# Designing a minibinder against Cmr5

A tryptophan sits on a helical face of Cmr5, flanked by leucine, phenylalanine and histidine, with a run of glutamines nearby. This face of the type III-B CRISPR module-associated protein from Teredinibacter turnerae is the target of an 86-residue minibinder. All structures and binding outcomes here are computed predictions, not measurements.

Target sequence: MTQAIAQQQNQKRAASALKWLQDNKRTQFSSELKPKSAQFPVMIHSAGLGQACAFYKSRENGTAEKALYEKLSRWLTQEMDEPIYANTPTGQSDLLAAITTSSQDKYRLAQIEAQAYLFWIKHLAKAELAGSET

Starting binder sequence: DEFEVLRERLLSYKESFEVEDESNYDEAVELVIEAGKKSDDLEEVRRLVNARRAEVEDPELQELISNLFVLYAVFRDRYLAEQAAQ

Folding the sequences together gives this model.
């Protein structure tokens, strides 16, 4: 029973990641998506979700880092079933803002979910971006 | 045949997974595909895959079976949708 629910959630993560990669295969930053998507979960592991997100968010619009941050932010605050950081009373829908105003328990859940989501981005990126020419 | 298309699609991700033993990846793909051949019902395929995964001792193979079943489910849905659009 619990396995089936966890696997269904994981299916939604993978489907979302796949679509996002396909939607972005022709962007100017697409060549950076493979290395930057591989680096994001490593940075979360070594420095924590907050610092990794601050670094990725700090990059300029149009970079792979910024795009990855924005996608992760949308997933955790809006797109996943039962978002960990649902819209705040003040309208905060940005992940980094939500982290700074929310409990440590939600932060721990968010870090686990971020790793689960970025797993699919990382592992799908190489094949999806290489296969876009065909 | 649809299972050859699905097998090839699943195999295309082997290099992006950081597997210690590449034969584990191939074994996980075949396990999932063989389960998928036994039923059109995804929930039955999930049960078959999970039963086989419970018998596996290698943690890398266990994890690959779980992840490749997820990809199988995603790609099967897309394959069926593409066929329906014809």
């Amino acid at each position: 029973m619990t396995q089936a629910i966890a696997q269904q959630q994981n299916q939604k993560r993978a489907a979302s990641a796949l679509k996002w990669l396909q939607d972005n295969k022709r962007t100017q930053f697409s060549s950076e998506l493979k290395p930057k998507s591989a680096q994001f979960p490593v940075m979360i592991h070594s420095a924590g979700l907050g610092q990794a997100c601050a670094f990725y968010k700090s990059r300029e619009n149009g970079t792979a880092e910024k795009a990855l941050y924005e996608k992760l932010s949308r997933w955790l605050t809006q797109e996943m079933d039962e978002p960990i950081y649902a819209n705040t009373p003040t309208g905060q829908s940005d992940l980094l803002a939500a982290i700074t105003t929310s409990s440590q328990d939600k932060y721990r859940l968010a870090q686990i979910e971020a790793q689960a989501y970025l797993f699919w981005i990382k592992h799908l990126a190489k094949a999806e971006l290489a296969g876009s020419e065909t | 045949d649809e299972f050859e298309v699905l097998r090839e699609r699943l195999l295309s991700y082997k290099e992006s997974f950081e597997v210690e033993d590449e034969s584990n990846y191939d074994e996980a793909v075949e396990l999932v595909i063989e389960a998928g051949k036994k039923s059109d019902d995804l929930e039955e395929v999930r049960r078959l895959v999970n039963a086989r995964r419970a018998e596996v001792e290698d943690p890398e193979l266990q994890e690959l079976i779980s992840n490749l079943f997820v990809l199988y489910a995603v790609f099967r849905d897309r394959y069926l949708a593409e066929q329906a659009a014809q």

The starting design presents helices 1, 3 and 4 to the target. Each mutant is made from the baseline, the best design up to that point, and compared with it. Changed positions always belong to the binder.

## 1. N to M at position 67

N67, on helix 4, packs against the target's F119 and W120. The model says that changing it to M leaves the interface about as strong as before. Methionine touches the same rings, suggesting that either a polar or a nonpolar side chain can cover them. The baseline keeps N67.

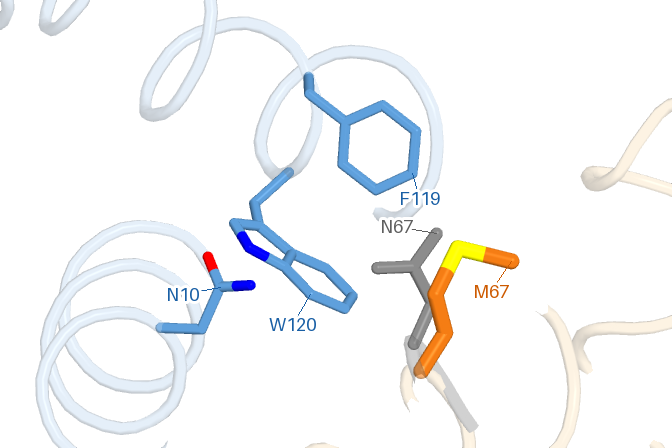
N to M at position 67 beside target N10, F119 and W120, with the old side chain gray, the new one orange and target residues blue. Each close-up shows one of several predicted models, with close polar atoms joined by dashes; the text goes by what most predictions agree on, which may be fewer bonds.

## 2. E to V at position 18

E18 lies in a loop and has no steady contact with the target. In simulations of the complex, the V mutant is predicted to bind less favorably than the baseline. Valine makes no steady contact either, so the contacts do not explain the loss, though its branched side chain may suit the loop poorly. E18 stays.

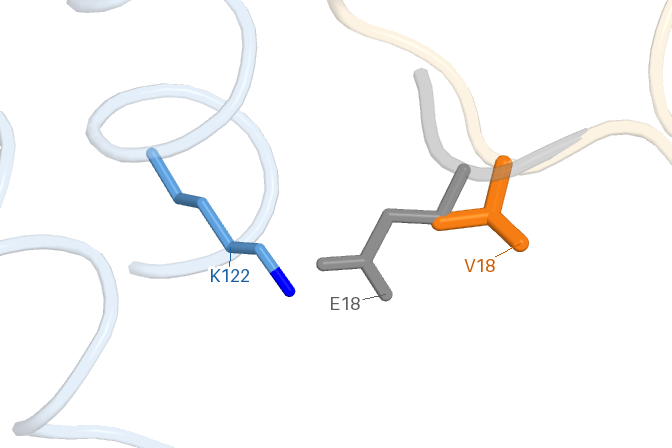
E to V at position 18, with target K122.

## 3. E to T at position 43

E43, on helix 3, only grazes the target's Q8. When T is introduced here, predicted binding holds steady. Threonine has no lasting contact, and the binder's R46 loses its hydrogen bond to target Q11. Neither interaction appears essential, and the change is not kept.

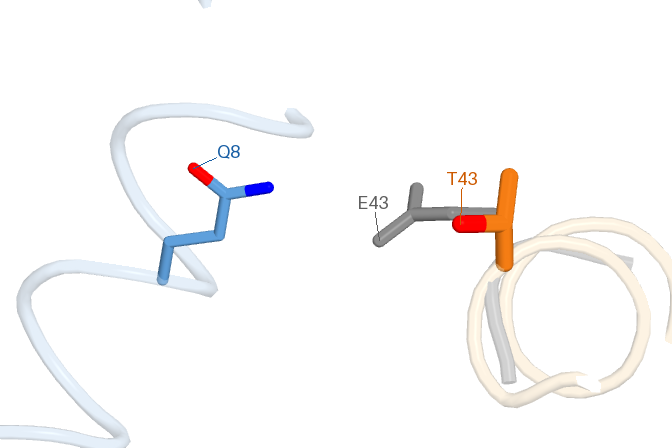
E to T at position 43, with target Q8.

## 4. L to Q at position 71

L71, on helix 4, rests against the target's W120 and L124. Introducing Q is predicted to lower binding sharply. The mutant has no reliable bound arrangement. A polar amide pressed against this hydrophobic patch probably gives up water without finding hydrogen-bond partners in return. The baseline retains L71.

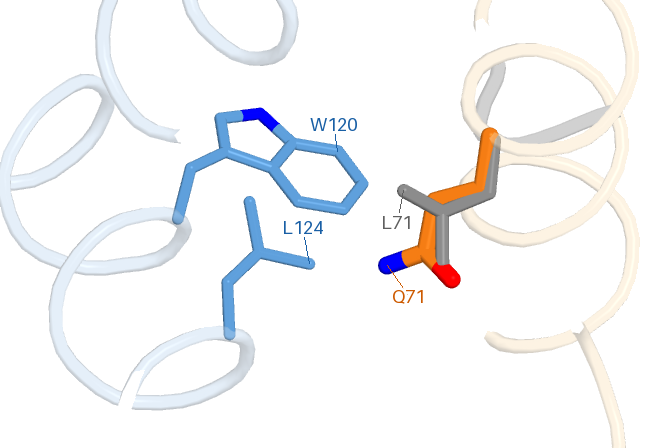
L to Q at position 71, overlaid on the baseline's pose, with target W120 and L124.

## 5. E to G at position 18

This change removes the side chain of E18, the loop residue with no steady hold on the target. The model says that G leaves the interface essentially intact. Glycine also stays clear of the target. The earlier loss therefore seems to reflect something about valine rather than a need for glutamate. The baseline is unchanged.

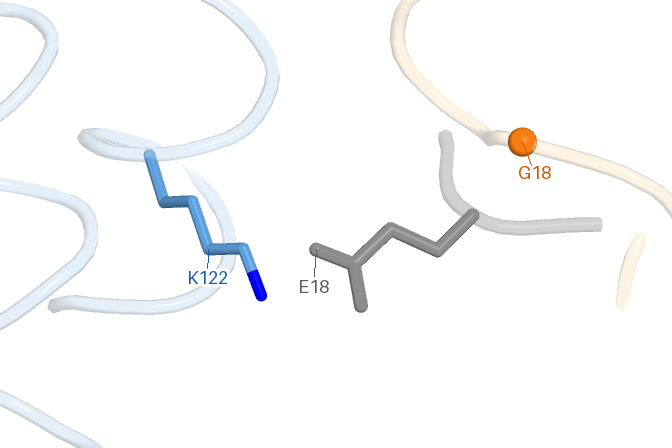
E to G at position 18, with target K122.

## 6. R to E at position 46 and V to L at position 70

R46, on helix 3, packs on target A4 and Q7 and hydrogen-bonds to Q7 and Q11. V70, on helix 4, nestles against target N10, Q11 and W120. In simulations, the double mutant is predicted to bind far less favorably than the baseline.

The model cannot place it on the target with confidence. Glutamate lacks arginine's reach and hydrogen-bond donors, while leucine may crowd the space valine fills. Either could be responsible, and both are discarded.

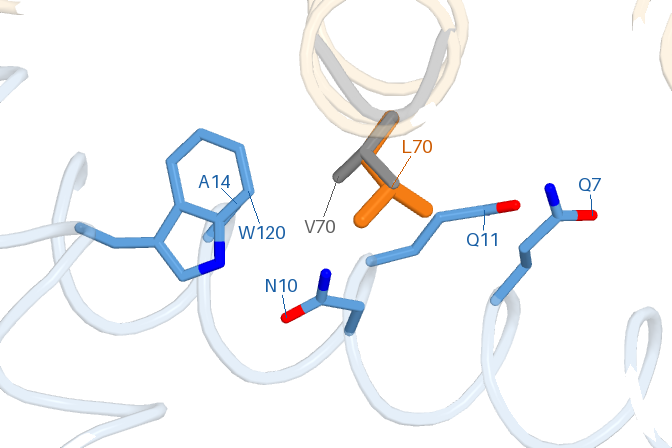
V to L at position 70, overlaid on the baseline's pose, with target Q7, N10, Q11, A14 and W120.

## 7. F to R at position 17

F17, on helix 1, lies against the target's F119 and H123. When R takes its place, predicted binding declines steeply. No dependable pose emerges. A flexible, charged side chain is probably a poor substitute for a flat nonpolar ring among these aromatic neighbors. F17 remains.

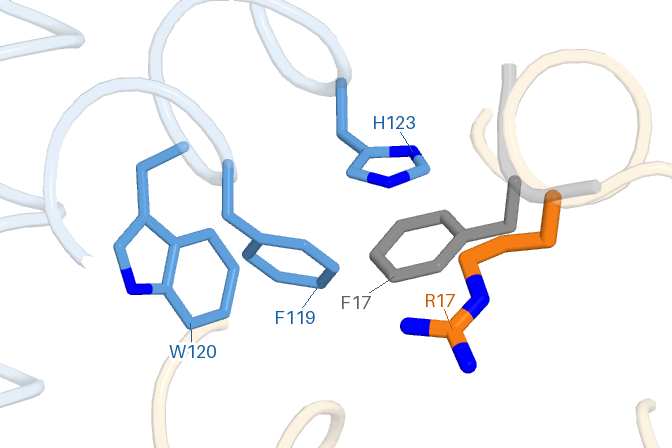
F to R at position 17, with target F119, W120 and H123.

## 8. E to D at position 15

E15, on helix 1, forms a salt bridge with the target's K126. Introducing D is expected to leave binding much as it is. The shorter acid only brushes K126, which suggests that the bridge contributes little, as is common for ion pairs exposed to water. The baseline keeps E15.

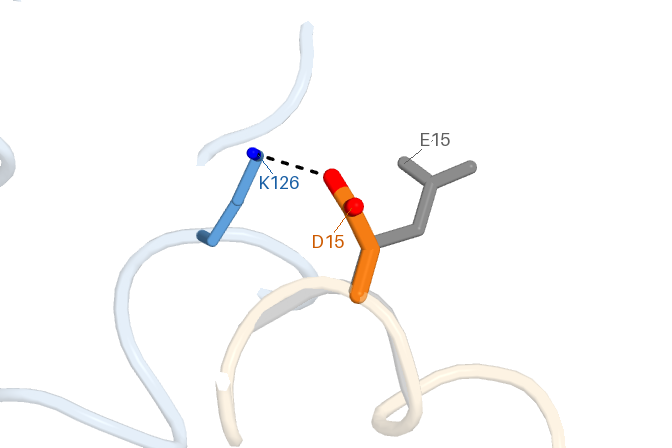
E to D at position 15, with target K126.

## 9. R to K at position 46

R46 packs on target A4 and Q7 and donates hydrogen bonds to Q7 and Q11. The model says that K weakens the interface. Lysine retains only the packing on Q7, and the binder's S16 loses its packing on target K126. Since the charge is conserved, arginine's broad guanidinium group is probably what suits these glutamines. R46 stays.

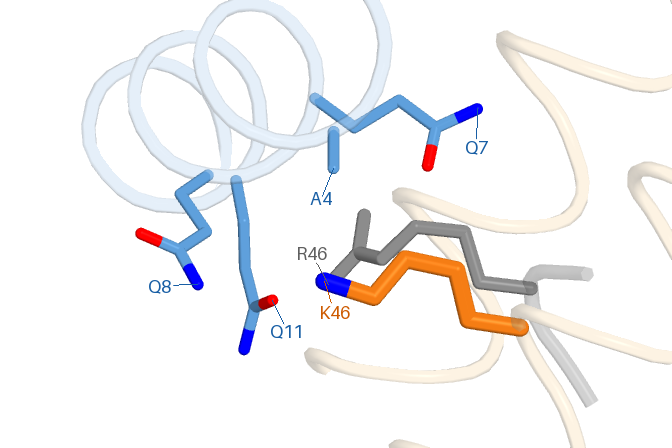
R to K at position 46, with target A4, Q7, Q8 and Q11.

## 10. R to V at position 78

R78, on helix 4, packs on the target's L18 and hydrogen-bonds to its Q22. In simulations, the V mutant is predicted to bind more favorably than the baseline. Valine makes no steady target contact, so the contacts do not account for the gain. Perhaps holding a long, charged side chain beside a leucine costs more than its hydrogen bond repays. This mutant becomes the baseline.

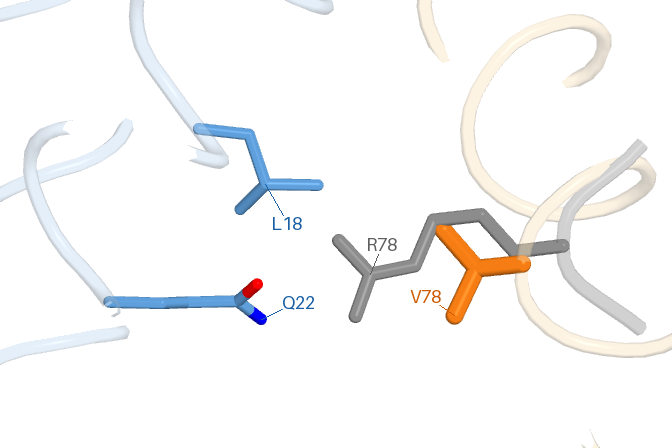
R to V at position 78, with target L18 and Q22.

## 11. F to R at position 17 and V to S at position 70

In the new baseline, F17 packs on target H123, and V70 on target N10, Q11 and W120. When R and S are introduced together, predicted binding falls drastically. The bound pose becomes uncertain. Serine would offer less nonpolar surface to W120, but R17 alone already causes a large predicted loss, so serine's share is unknown. Neither change is kept.

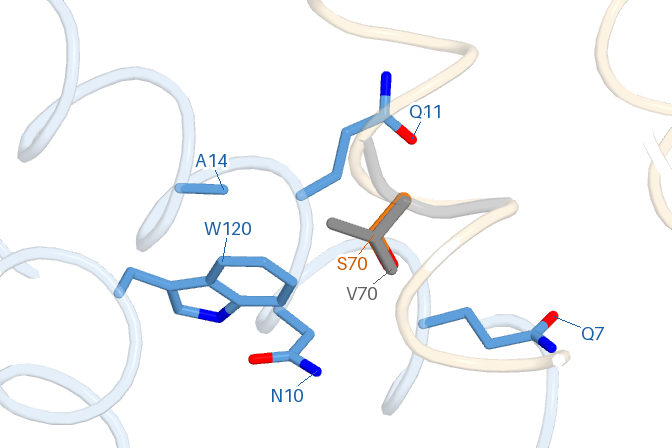
V to S at position 70, overlaid on the baseline's pose, with target Q7, N10, Q11, A14 and W120.

## 12. S to A at position 16

S16, on helix 1, hydrogen-bonds to the backbone of target H123 and packs on H123 and K126. Introducing A is predicted to raise binding. Alanine packs on target K126 and A127, and the binder's N50 picks up a hydrogen bond to target Q3. A small, nonpolar, helix-favoring residue may suit this spot better than a hydroxyl that must shed water. A16 joins V78 in the baseline.

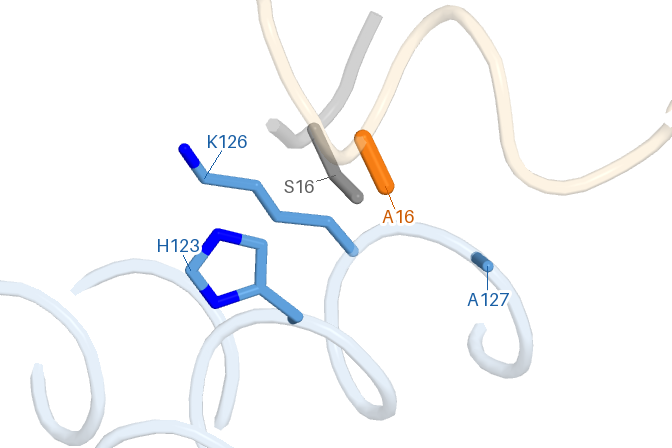
S to A at position 16, with target H123, K126 and A127.

## 13. A to K at position 81

A81, on helix 4, has no steady target contact. The model says that K leaves the strength of the interface about the same. Lysine does not engage the target either, consistent with a position outside the binding surface. The change is not carried forward.

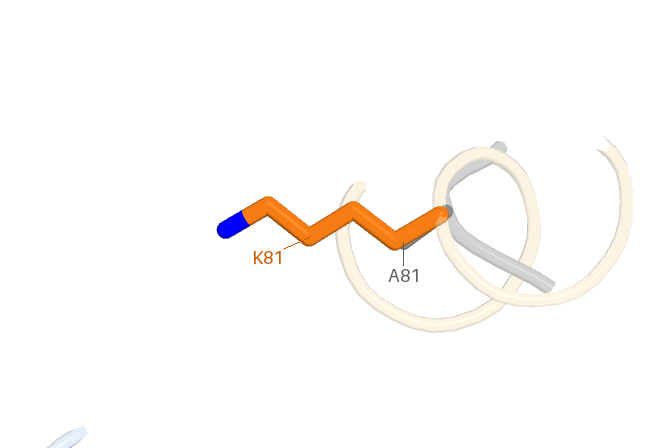
A to K at position 81, with no target residue near enough to be drawn.

## 14. Y to F at position 25 and R to I at position 53

Y25, on helix 2, has no steady target contact, while R53, on helix 3, skims the target's Q3. In simulations, the double mutant is predicted to bind more favorably than the baseline.

F25 stays off the target, and I53 only brushes Q3 and Q7. Elsewhere, the binder's S66 gains a hydrogen bond to target Q7, F69 packs on that glutamine, and A16 packs on target H123, although N50 loses its bond to Q3. The binder may be seating itself better around Q7, but neither change can be credited alone. Both enter the baseline.

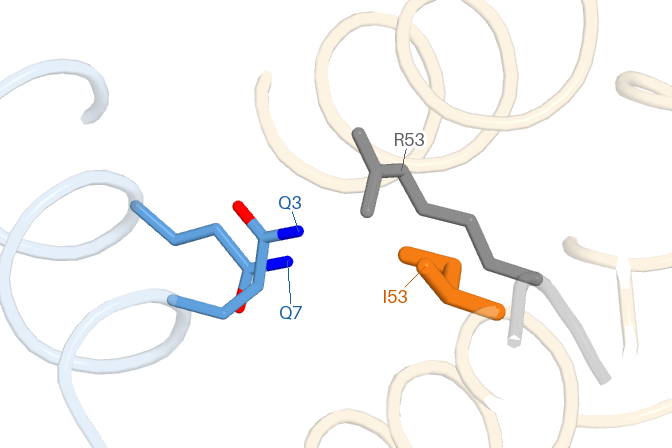
R to I at position 53, with target Q3 and Q7.

## 15. A to D at position 16

A16 now packs on the target's H123 and K126. When D is introduced, predicted binding declines. Aspartate keeps that packing and adds a hydrogen bond to H123, while the binder's R46 loses its bond to target Q7. Serine and aspartate both bond to H123, yet each trails alanine, suggesting that a polar group here costs more than it earns. A16 is retained.

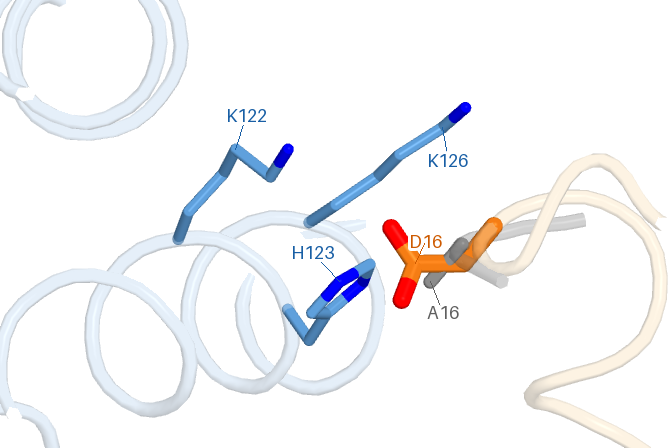
A to D at position 16, with target K122, H123 and K126.

## 16. L to W at position 42 and F to Y at position 69

L42, on helix 3, lightly touches target Q11, and F69, on helix 4, packs on target Q7. Introducing W and Y together is expected to lower binding.

W42 finds no steady contact, and Y69 merely grazes Q7. That glutamine also loses its hydrogen bonds with the binder's R46 and S66 and its packing with V70. Added bulk may disturb the fit around Q7, though the effects of the two changes cannot be separated. Both are dropped.

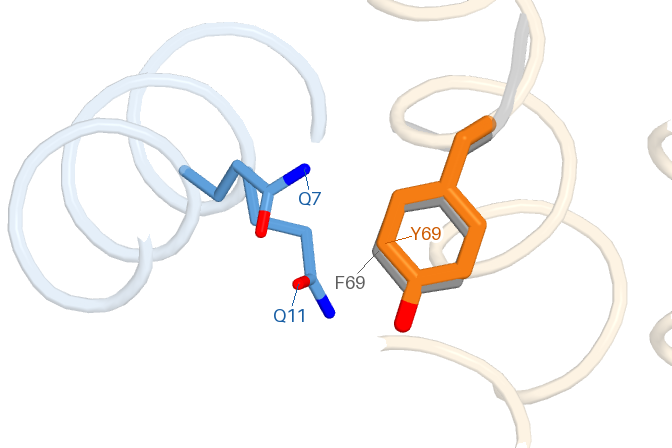
F to Y at position 69, with target Q7 and Q11.

## 17. E to N at position 18 and F to I at position 69

In the current baseline, E18 forms a salt bridge with target K126, and F69 packs on target Q7. The model says that N and I together leave the interface about as strong.

N18 loses the bridge, while I69 still packs on Q7. The binder's R46 shifts from target A4 and Q7 to Q8, and its D77 gains a hydrogen bond to target Q11. These gains and losses may offset one another. The baseline stands.

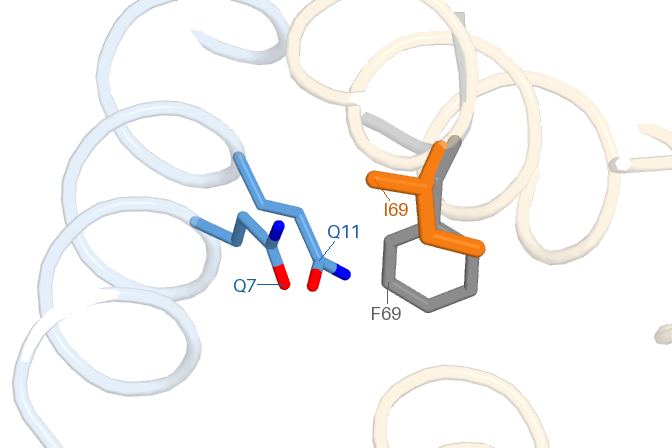
F to I at position 69, with target Q7 and Q11.

## What this target wants from a binder

The best design is mutant 14, which carries S to A at position 16, Y to F at position 25, R to I at position 53 and R to V at position 78. It is predicted to bind far better than the starting design, and its interface is modelled with confidence.

Final binder sequence: DEFEVLRERLLSYKEAFEVEDESNFDEAVELVIEAGKKSDDLEEVRRLVNARIAEVEDPELQELISNLFVLYAVFRDVYLAEQAAQ

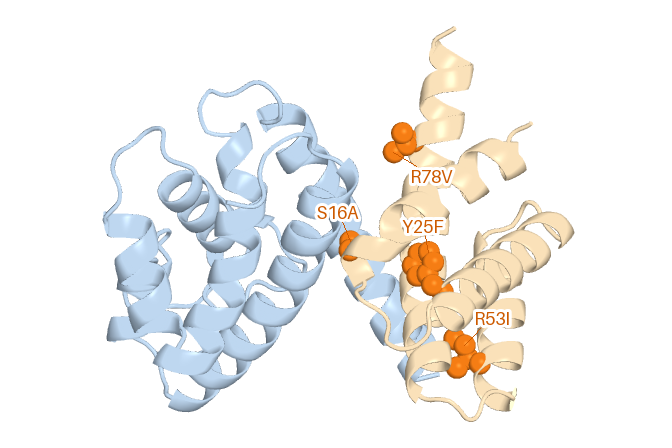
The final complex, with the target pale blue, the binder pale orange and side chains that differ from the start as orange spheres.

The predictions favor nonpolar cover for the target's aromatic patch, with binder L71 on W120, F17 on F119 and H123, and a small alanine at position 16 against H123 and K126. V70 also meets W120, although it is never changed alone. Position 67 accepts N or M.

At the target's glutamines, the predictions favor arginine over lysine at position 46. The binder's N50 and S66 join it in hydrogen-bonding to Q7, and F69 packs alongside. Binder R9, Y13, V74 and F75 extend the interface but remain untested.

The changes to avoid, by these predictions, are glutamine at position 71, arginine at 17, polar residues at 16, valine at 18 and the paired enlargement of 42 and 69. Salt bridges to target K126 appear dispensable, and position 78 fares better as valine even though it gives up the hydrogen bond to target Q22.